Scientist: The target is ATP synthase subunit delta from Mycoplasmatota: MTKTRFLSFARALHELANEKNNCHEIYQQSLKIIQLVNELPEISRFFCSPVINRNHKTALINQVFGKFFDPLLCDFLKVVVDMHEFHSIIAILKKFLLLVEQVQHVRYVKITSATPLTSEQLTKIKTILEKKLASHLVIKTKVDPSVIAGVRVETESKSFDSTIVGKLKNMKANLLLEKIQGKTNLNGN

The starting design is a 65-residue minibinder: MSKSKKSKLERRLEELERQRREGREPPSSPAALASQLEGLTEDEKAQFLIAKIEYIMDMVFRRNQ

Here is the predicted structure of the unmutated complex.
Amino acid sequence: MTKTRFLSFARALHELANEKNNCHEIYQQSLKIIQLVNELPEISRFFCSPVINRNHKTALINQVFGKFFDPLLCDFLKVVVDMHEFHSIIAILKKFLLLVEQVQHVRYVKITSATPLTSEQLTKIKTILEKKLASHLVIKTKVDPSVIAGVRVETESKSFDSTIVGKLKNMKANLLLEKIQGKTNLNGN
Amino acid sequence: MSKSKKSKLERRLEELERQRREGREPPSSPAALASQLEGLTEDEKAQFLIAKIEYIMDMVFRRNQ
């Protein structure tokens, strides 16, 4: 499937969300759909199956997704399914997230840590990331005791940000070392 | 089978309902899903998948402590 079709779908969603002044809600709901599709193979199995009737696919969207997601996003999903492109839904939605981020110069970042971060730790992390990403950040924190060590930093539009993810992983390691060892401004150390 | 015995679909839907009543998450691995769909017609597969996705999404969005 070509990149041009992913962008076409993403631009359509972005334009419709802008017309309704609803981009923030659609952005957050798109993240949730990406999460659901990644974690629940049943969703892709259902929507991508060539032998499952279109009426059943529409029923799942209306009856189940409609309980949790905006009608615009539900209608968008129906279009993607009808055009036989649901196998690319994650890529399409990630492109939409990037379009929203570019227009607003704001990035949404989730920071996951094993223990709650202090206000000082969050401020330091935010300042470093804002400088590296050249963006204003809206940060959500999550405590997950299963995180091995330090912090996990995830941007909300992860598609094709592999170099940024690599830089953030290095930054995560450095921030952990600075916090744990109590070291300060020894530059490059 | 059609007499007093339940169909495969009915048994699998009842197990989902039992898991829902007990508050347990149904298994979501690809192997578990393949087993749950085995022997079902295409209409039956669709019915089962809708029920399973609905239960899981209800749990995800209504998760409480």

Where do they meet?

Colleague: The binder's third helix lies along a mostly helical patch of the target, where hydrophobic Leu36, Phe46, Leu60, Val64 and Phe68 are bordered by Glu42, His56 and Lys67. Every structure and binding effect we discuss is computed, not measured.

Scientist: The first trial changes the binder by p.Met57Trp. The methionine rests against target Leu36, Val64, Phe65 and Phe68. Is that a help, a hindrance, or neither?

Colleague: A large hindrance, as predicted, and no reliable bound arrangement emerges. A rigid indole may not fit where flexible methionine does.

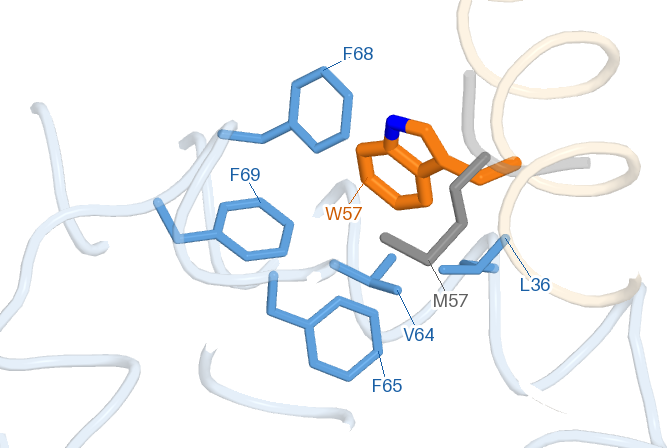
The binder change p.Met57Trp near target Leu36, Val64, Phe65 and Phe68, with the old side chain gray, the new one orange and target residues blue. Throughout, dashed lines are the polar contacts of just the one model drawn; the text follows the consensus of the predictions, so the two can differ.

Scientist: Back on the starting design, take p.Leu33Thr with p.Glu54Arg. Leu33 touches target Glu42, while Glu54 touches target Val64 and forms a salt bridge with Lys67. Tighter, looser, or the same?

Colleague: Predicted to be far looser, with no dependable placement. Arginine may repel target Lys67, though the threonine could also contribute.

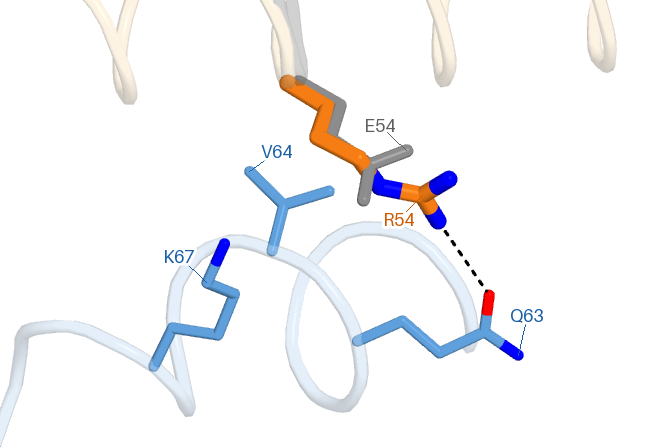
The change p.Glu54Arg beside target Gln63, Val64 and Lys67.

Scientist: Next come p.Ser28Arg, p.Val60Ile and p.Phe61Leu. Ser28 grazes target Glu42, Val60 grazes target Leu36, and Phe61 meets target Lys32, Leu36, Phe68 and Phe69. Do they undermine the starting design?

Colleague: Yes, severely, in the prediction. The binder's position is uncertain, so contacts cannot tell us which change is responsible.

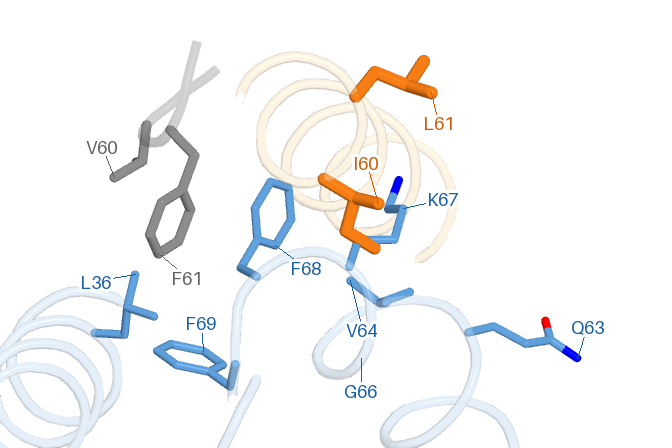
The changes p.Phe61Leu and p.Val60Ile, overlaid on the earlier design's pose, with target Leu36, Phe68 and Phe69.

Scientist: Binder Lys52 lies against target Glu42 and forms a salt bridge with it. Does p.Lys52Tyr improve affinity?

Colleague: Yes, predicted affinity improves, making this the best design so far. Tyr52 still leans on target Glu42 without the salt bridge, while binder Ile53 loses touch with that glutamate. Perhaps a broad ring covers this edge more usefully than a flexible lysine, whose charge pairing competes with water.

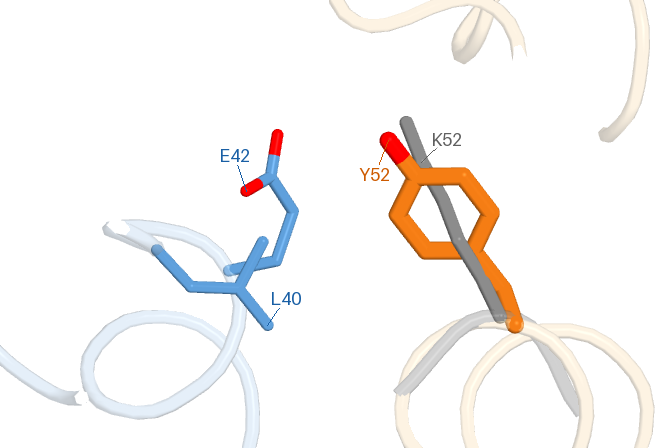
The change p.Lys52Tyr beside target Leu40 and Glu42.

Scientist: Keeping Tyr52, what is your verdict on p.Glu54Ala with p.Met57Ala? Glu54 meets target Val64 and Lys67, and Met57 reaches the target's hydrophobic cluster.

Colleague: A predicted hindrance. Ala54 keeps target Val64 but loses the salt bridge, and Ala57 reaches only target Leu36. Binder Tyr52 and Ile53 also part from target Glu42 and Phe46, respectively. Lost charge pairing, thinner packing or both could explain it.

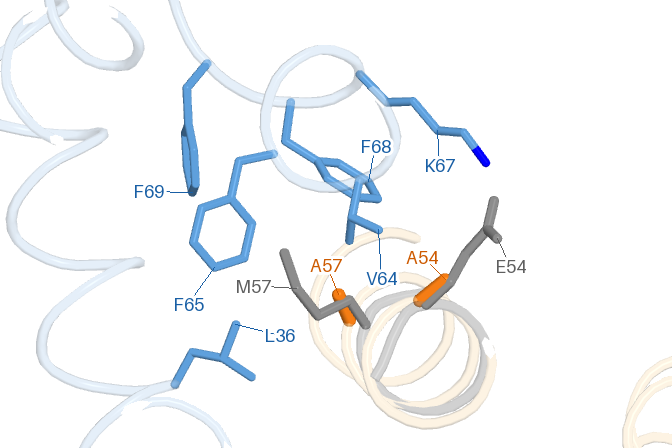
The changes p.Met57Ala and p.Glu54Ala with target Leu36, Val64, Lys67 and Phe68.

Scientist: Now p.Val60Ile and p.Phe61Leu return, on the Tyr52 design. Both old residues contact target Leu36, and Phe61 also meets target Lys32, Phe68 and Phe69. Tighter, looser, or the same?

Colleague: Tighter, as modelled, and both are kept. Ile60 touches target Leu36 and Glu39, while Leu61 gives up only target Phe69. Binder Arg63 gains a salt bridge to target Glu39 as binder Asp58 loses its bridge to target Lys67. Binder Ile53 regains target Glu42, and binder Met57 adds target Ile43.

The helix seems to settle differently with this aliphatic pair. Their earlier poor showing may reflect Arg28 or the absence of Tyr52.

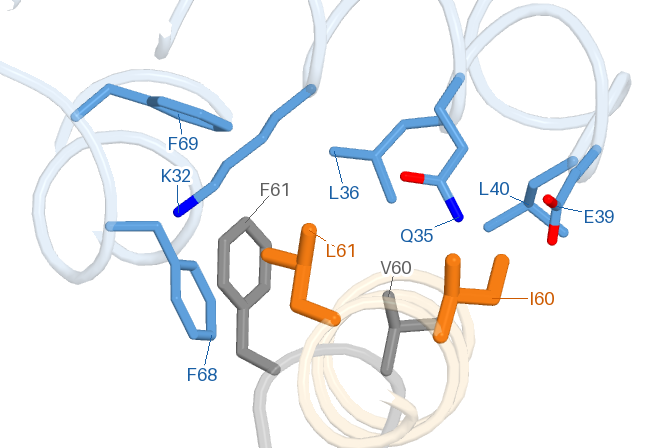
The changes p.Phe61Leu and p.Val60Ile with target Lys32, Leu36, Glu39 and Phe68.

Scientist: Do p.Leu33His, p.Glu54Tyr and p.Met57Tyr undermine that design? Leu33 touches target Glu42, Glu54 pairs with target Lys67, and Met57 sits among target Leu36, Ile43, Val64, Phe65 and Phe68.

Colleague: Yes, predicted binding falls sharply, with no convincing complex. As with tryptophan, a ring at 57 may crowd the site, though the other changes cloud that reading.

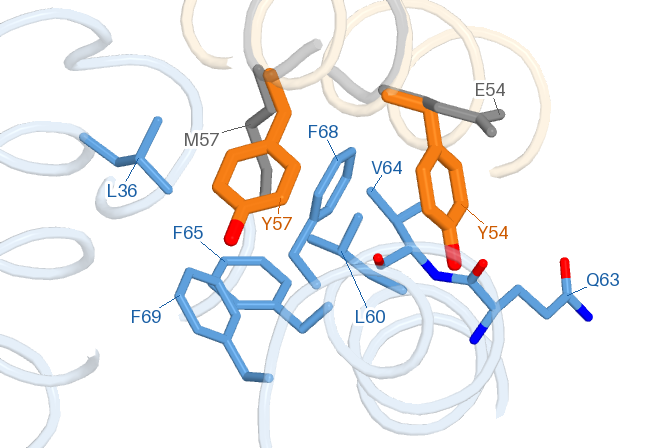
The changes p.Met57Tyr and p.Glu54Tyr, overlaid on the earlier pose, with target Leu36, Val64, Phe65 and Phe68.

Scientist: Do p.Asp43Tyr, p.Gln47Asn and p.Leu61Gln improve affinity? Asp43 hydrogen-bonds to target His56, which Gln47 just brushes, and Leu61 contacts target Lys32, Leu36 and Phe68.

Colleague: No, expected affinity drops far below the best design so far. There is no trustworthy arrangement to inspect, but polar glutamine plausibly suits that greasy patch poorly.

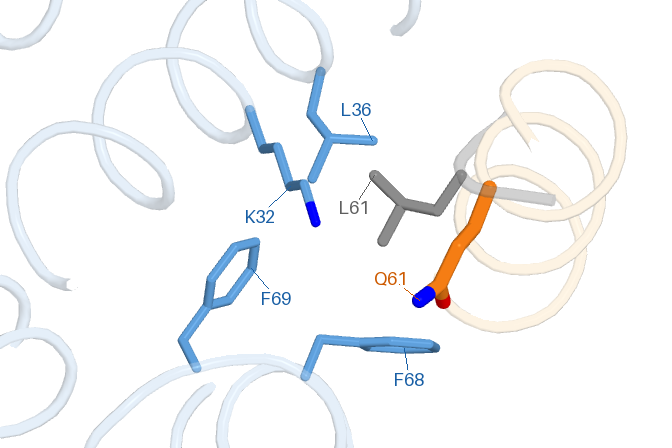
The change p.Leu61Gln, overlaid on the earlier pose, with target Lys32, Leu36 and Phe68.

Scientist: Suppose p.Leu61Gln comes with p.Asp43Gly instead, replacing the same leucine and the same partner of target His56. Help, hindrance, or neither?

Colleague: A large predicted hindrance. Gln61 retains only target Phe68, Gly43 scarcely reaches target His56, and binder Met57 loses target Ile43. Target Lys67 regains binder Asp58 but also has the like-charged binder Arg20 nearby. Lost hydrophobic packing is a likely cause, and glycine may also loosen the helix.

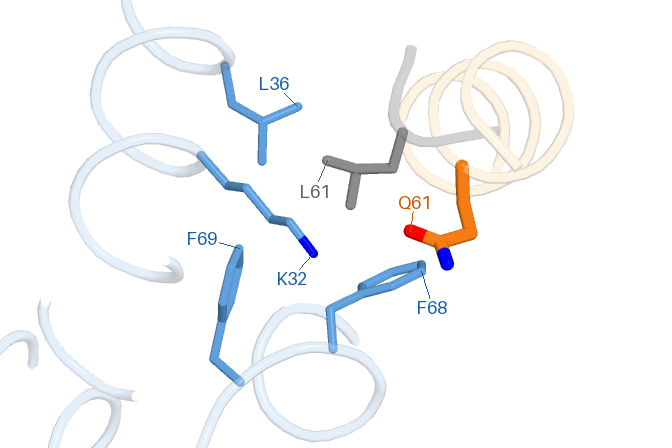
The change p.Leu61Gln with target Lys32, Leu36, Phe68 and Phe69.

Scientist: The next trial pairs p.Glu54Phe with p.Ile60Asn. Glu54 meets target Val64 and Lys67, and Ile60 meets target Leu36 and Glu39. Tighter, looser, or the same?

Colleague: Much looser by prediction, without a credible docking position. Phenylalanine cannot form the salt bridge, and asparagine would put a polar group against target Leu36. Either might be costly.

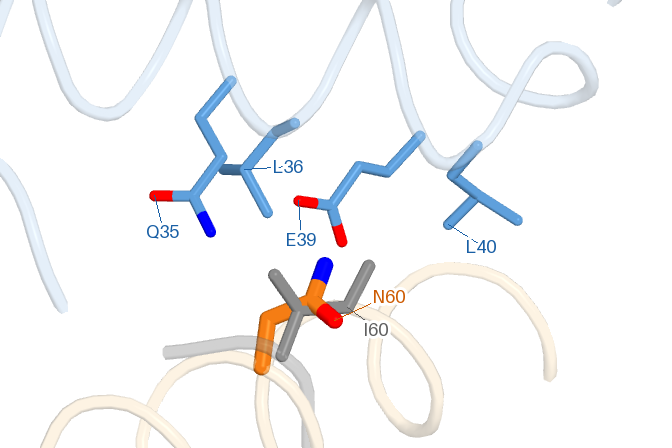
The change p.Ile60Asn, overlaid on the earlier pose, with target Leu36 and Glu39.

Scientist: Consider p.Ile50Leu, p.Glu54Leu and p.Leu61Phe. Ile50 contacts target Phe46, His56 and Leu60, Glu54 pairs with target Lys67, and Leu61 meets target Lys32, Leu36 and Phe68. Do they undermine the best design so far?

Colleague: Yes, heavily, as computed, leaving the placement unresolved. Hydrophobic character alone appears insufficient. The acid at 54 is gone again, and different branching at 50 could matter too.

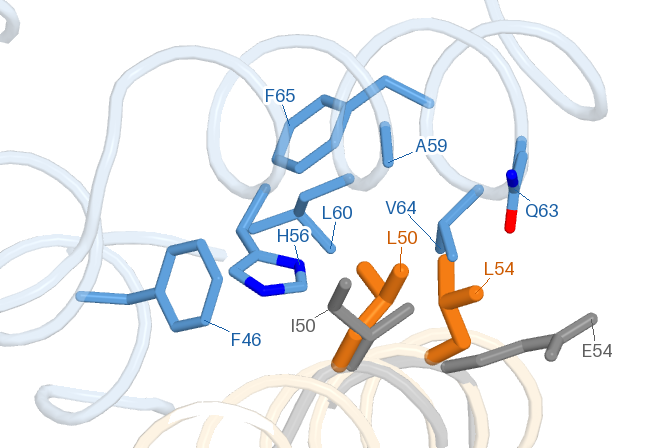
The changes p.Ile50Leu and p.Glu54Leu, overlaid on the earlier pose, with target Phe46, His56, Leu60 and Val64.

Scientist: Binder Ser4 sits in a loop with no lasting target contact. Does p.Ser4Gly improve affinity?

Colleague: No, predicted affinity is about steady, and the change is not kept. Glycine makes no lasting contact either, which probably explains it.

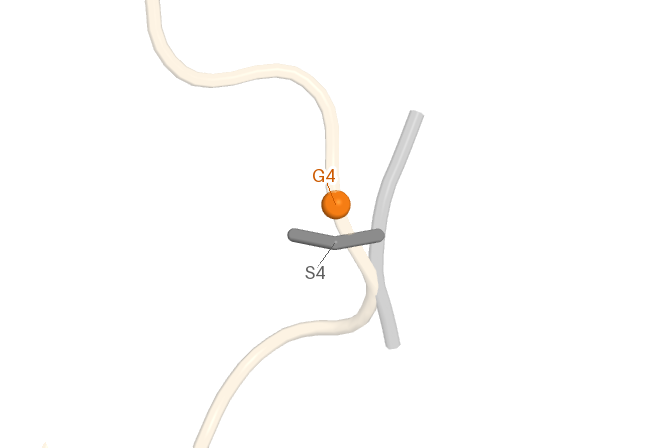
The change p.Ser4Gly, with no target residue close enough to draw.

Scientist: What is your verdict on p.Asp43Glu, p.Ala46Ile and p.Ile56Phe? Asp43 bonds to target His56, Ala46 touches target Phe46 and His56, and binder Ile56 touches target Leu40.

Colleague: A hindrance, the prediction says. All those contacts persist, and binder Ile46 adds target Ile52, so the contacts do not explain the decline. The extra bulk may simply fit less comfortably.

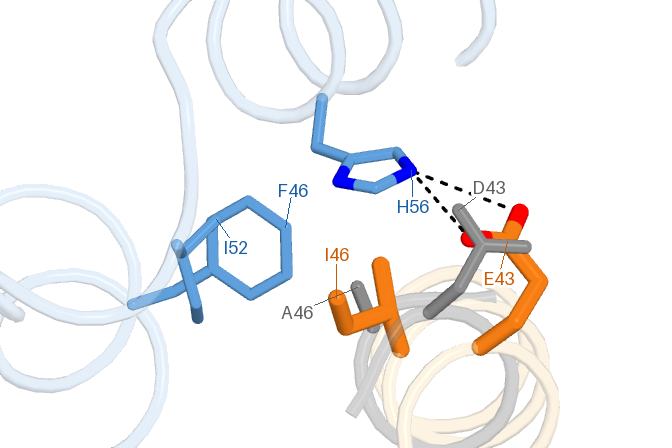
The changes p.Ala46Ile and p.Asp43Glu with target Phe46, Ile52 and His56.

Scientist: Then take p.Gln19Met, p.Glu54Asp and p.Ile56Ser. Gln19, in the first helix, has no regular target partner, Glu54 meets target Val64 and Lys67, and Ile56 meets target Leu40. Tighter, looser, or the same?

Colleague: Predicted tighter, so all three join the best design so far. Asp54 and Ser56 keep those contacts, including the salt bridge, and Met19 stays off the interface. Binder Ile53 loses target Leu40 and binder Arg20 nears target Lys67, neither an obvious benefit. A shorter acid might hold the bridge with less lost flexibility, but no single change can take the credit.

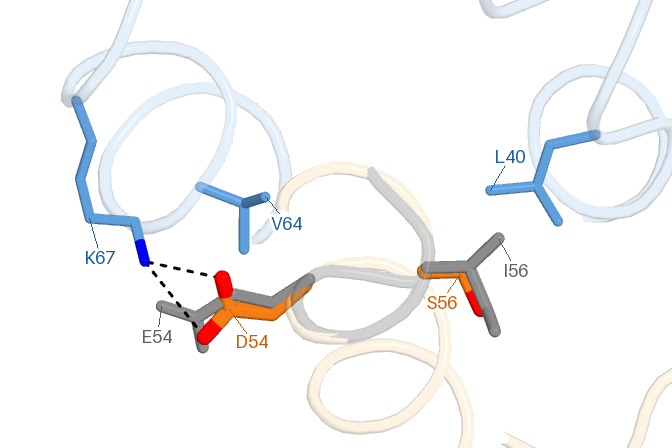
The changes p.Glu54Asp and p.Ile56Ser with target Leu40, Val64 and Lys67.

Scientist: Does p.Asp43Ser, replacing the hydrogen-bond partner of target His56, undermine this new design?

Colleague: No, it roughly keeps pace in the prediction, though it is not adopted. Serine only skims target His56, so the bond looks dispensable. That casts more suspicion on Gln61 in the earlier trials, although serine is neither glycine nor tyrosine.

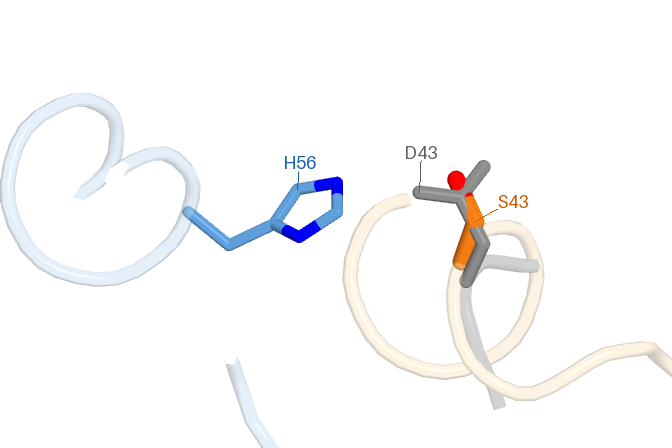
The change p.Asp43Ser beside target His56.

Scientist: Do p.Gln36Met and p.Met57Ala improve affinity? Binder Gln36, in the second helix, has no stable target contact, while Met57 touches target Leu36, Ile43, Val64, Phe65 and Phe68.

Colleague: No, computed affinity is about level, and neither is kept. Binder Met36 finds no steady partner, and Ala57 retains only target Leu36. The contacts do not explain this tolerance. It hints that the earlier double alanine suffered from losing the acid at 54, though the surrounding sequence differs.

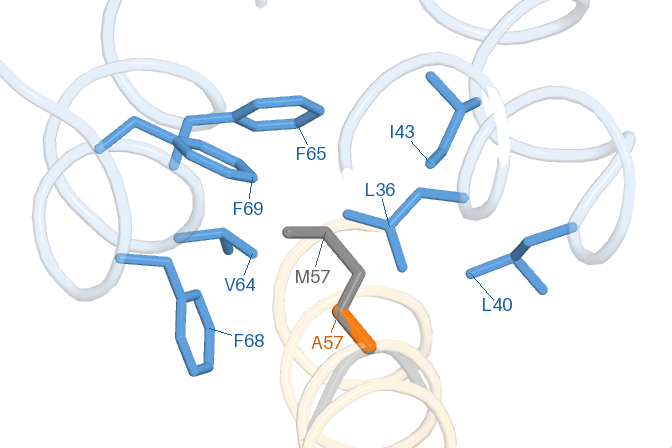
The change p.Met57Ala with target Leu36, Ile43, Val64, Phe65 and Phe68.

Scientist: And p.Asp43Glu with p.Ile50Arg? Both old residues contact target His56, and Ile50 also rests on target Phe46 and Leu60. Help, hindrance, or neither?

Colleague: A large predicted hindrance, with no well-defined complex. Burying arginine's charge among hydrophobic residues is the likely problem, though Glu43 also appeared in an earlier weaker design.

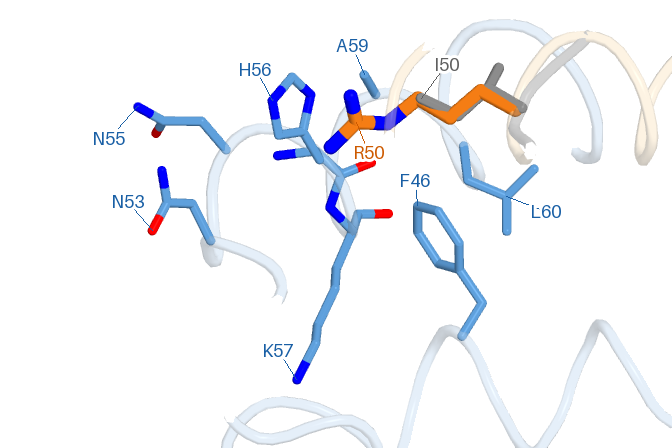
The change p.Ile50Arg, overlaid on the earlier pose, with target Phe46, His56 and Leu60.

Scientist: Which design is best overall?

Colleague: The one carrying p.Gln19Met, p.Lys52Tyr, p.Glu54Asp, p.Ile56Ser, p.Val60Ile and p.Phe61Leu. Its interface is confidently modelled, and it is predicted to bind far better than the start. Its sequence is: MSKSKKSKLERRLEELERMRREGREPPSSPAALASQLEGLTEDEKAQFLIAYIDYSMDMILRRNQ

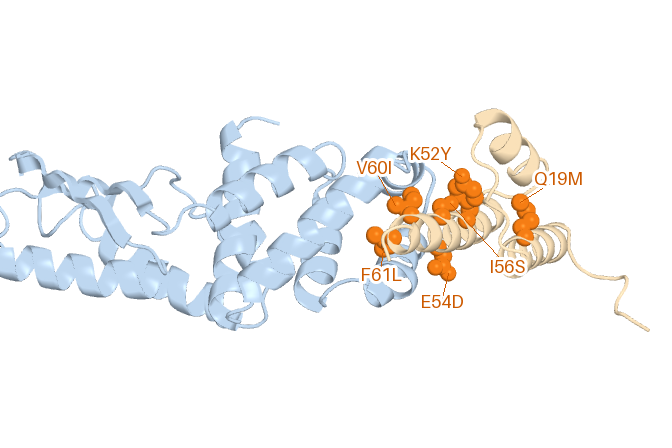
The whole final complex, with the target pale blue, the binder pale orange and side chains that differ from the start as orange spheres.

Scientist: So what does this target want from a binder?

Colleague: The predictions favor a helix with an aliphatic face. Binder Ala46, Leu49, Ile50 and Ile53 cover the area around target Phe46 and Leu60, while binder Met57, Ile60 and Leu61 cover that around target Leu36 and Phe68. At the edges, they favor tyrosine at 52 against target Glu42, the only gain traced to a single change, and an acid at 54 facing target Lys67. Binder Arg63 adds a salt bridge to target Glu39. Serine is accommodated at binder positions 43 and 56, and alanine can be at 57.

They disfavor aromatic rings at 57, charge at 50, polar amides at 60 or 61, and losing the acid at 54. Apart from tryptophan at 57, those warnings are inferred from changes made in combination.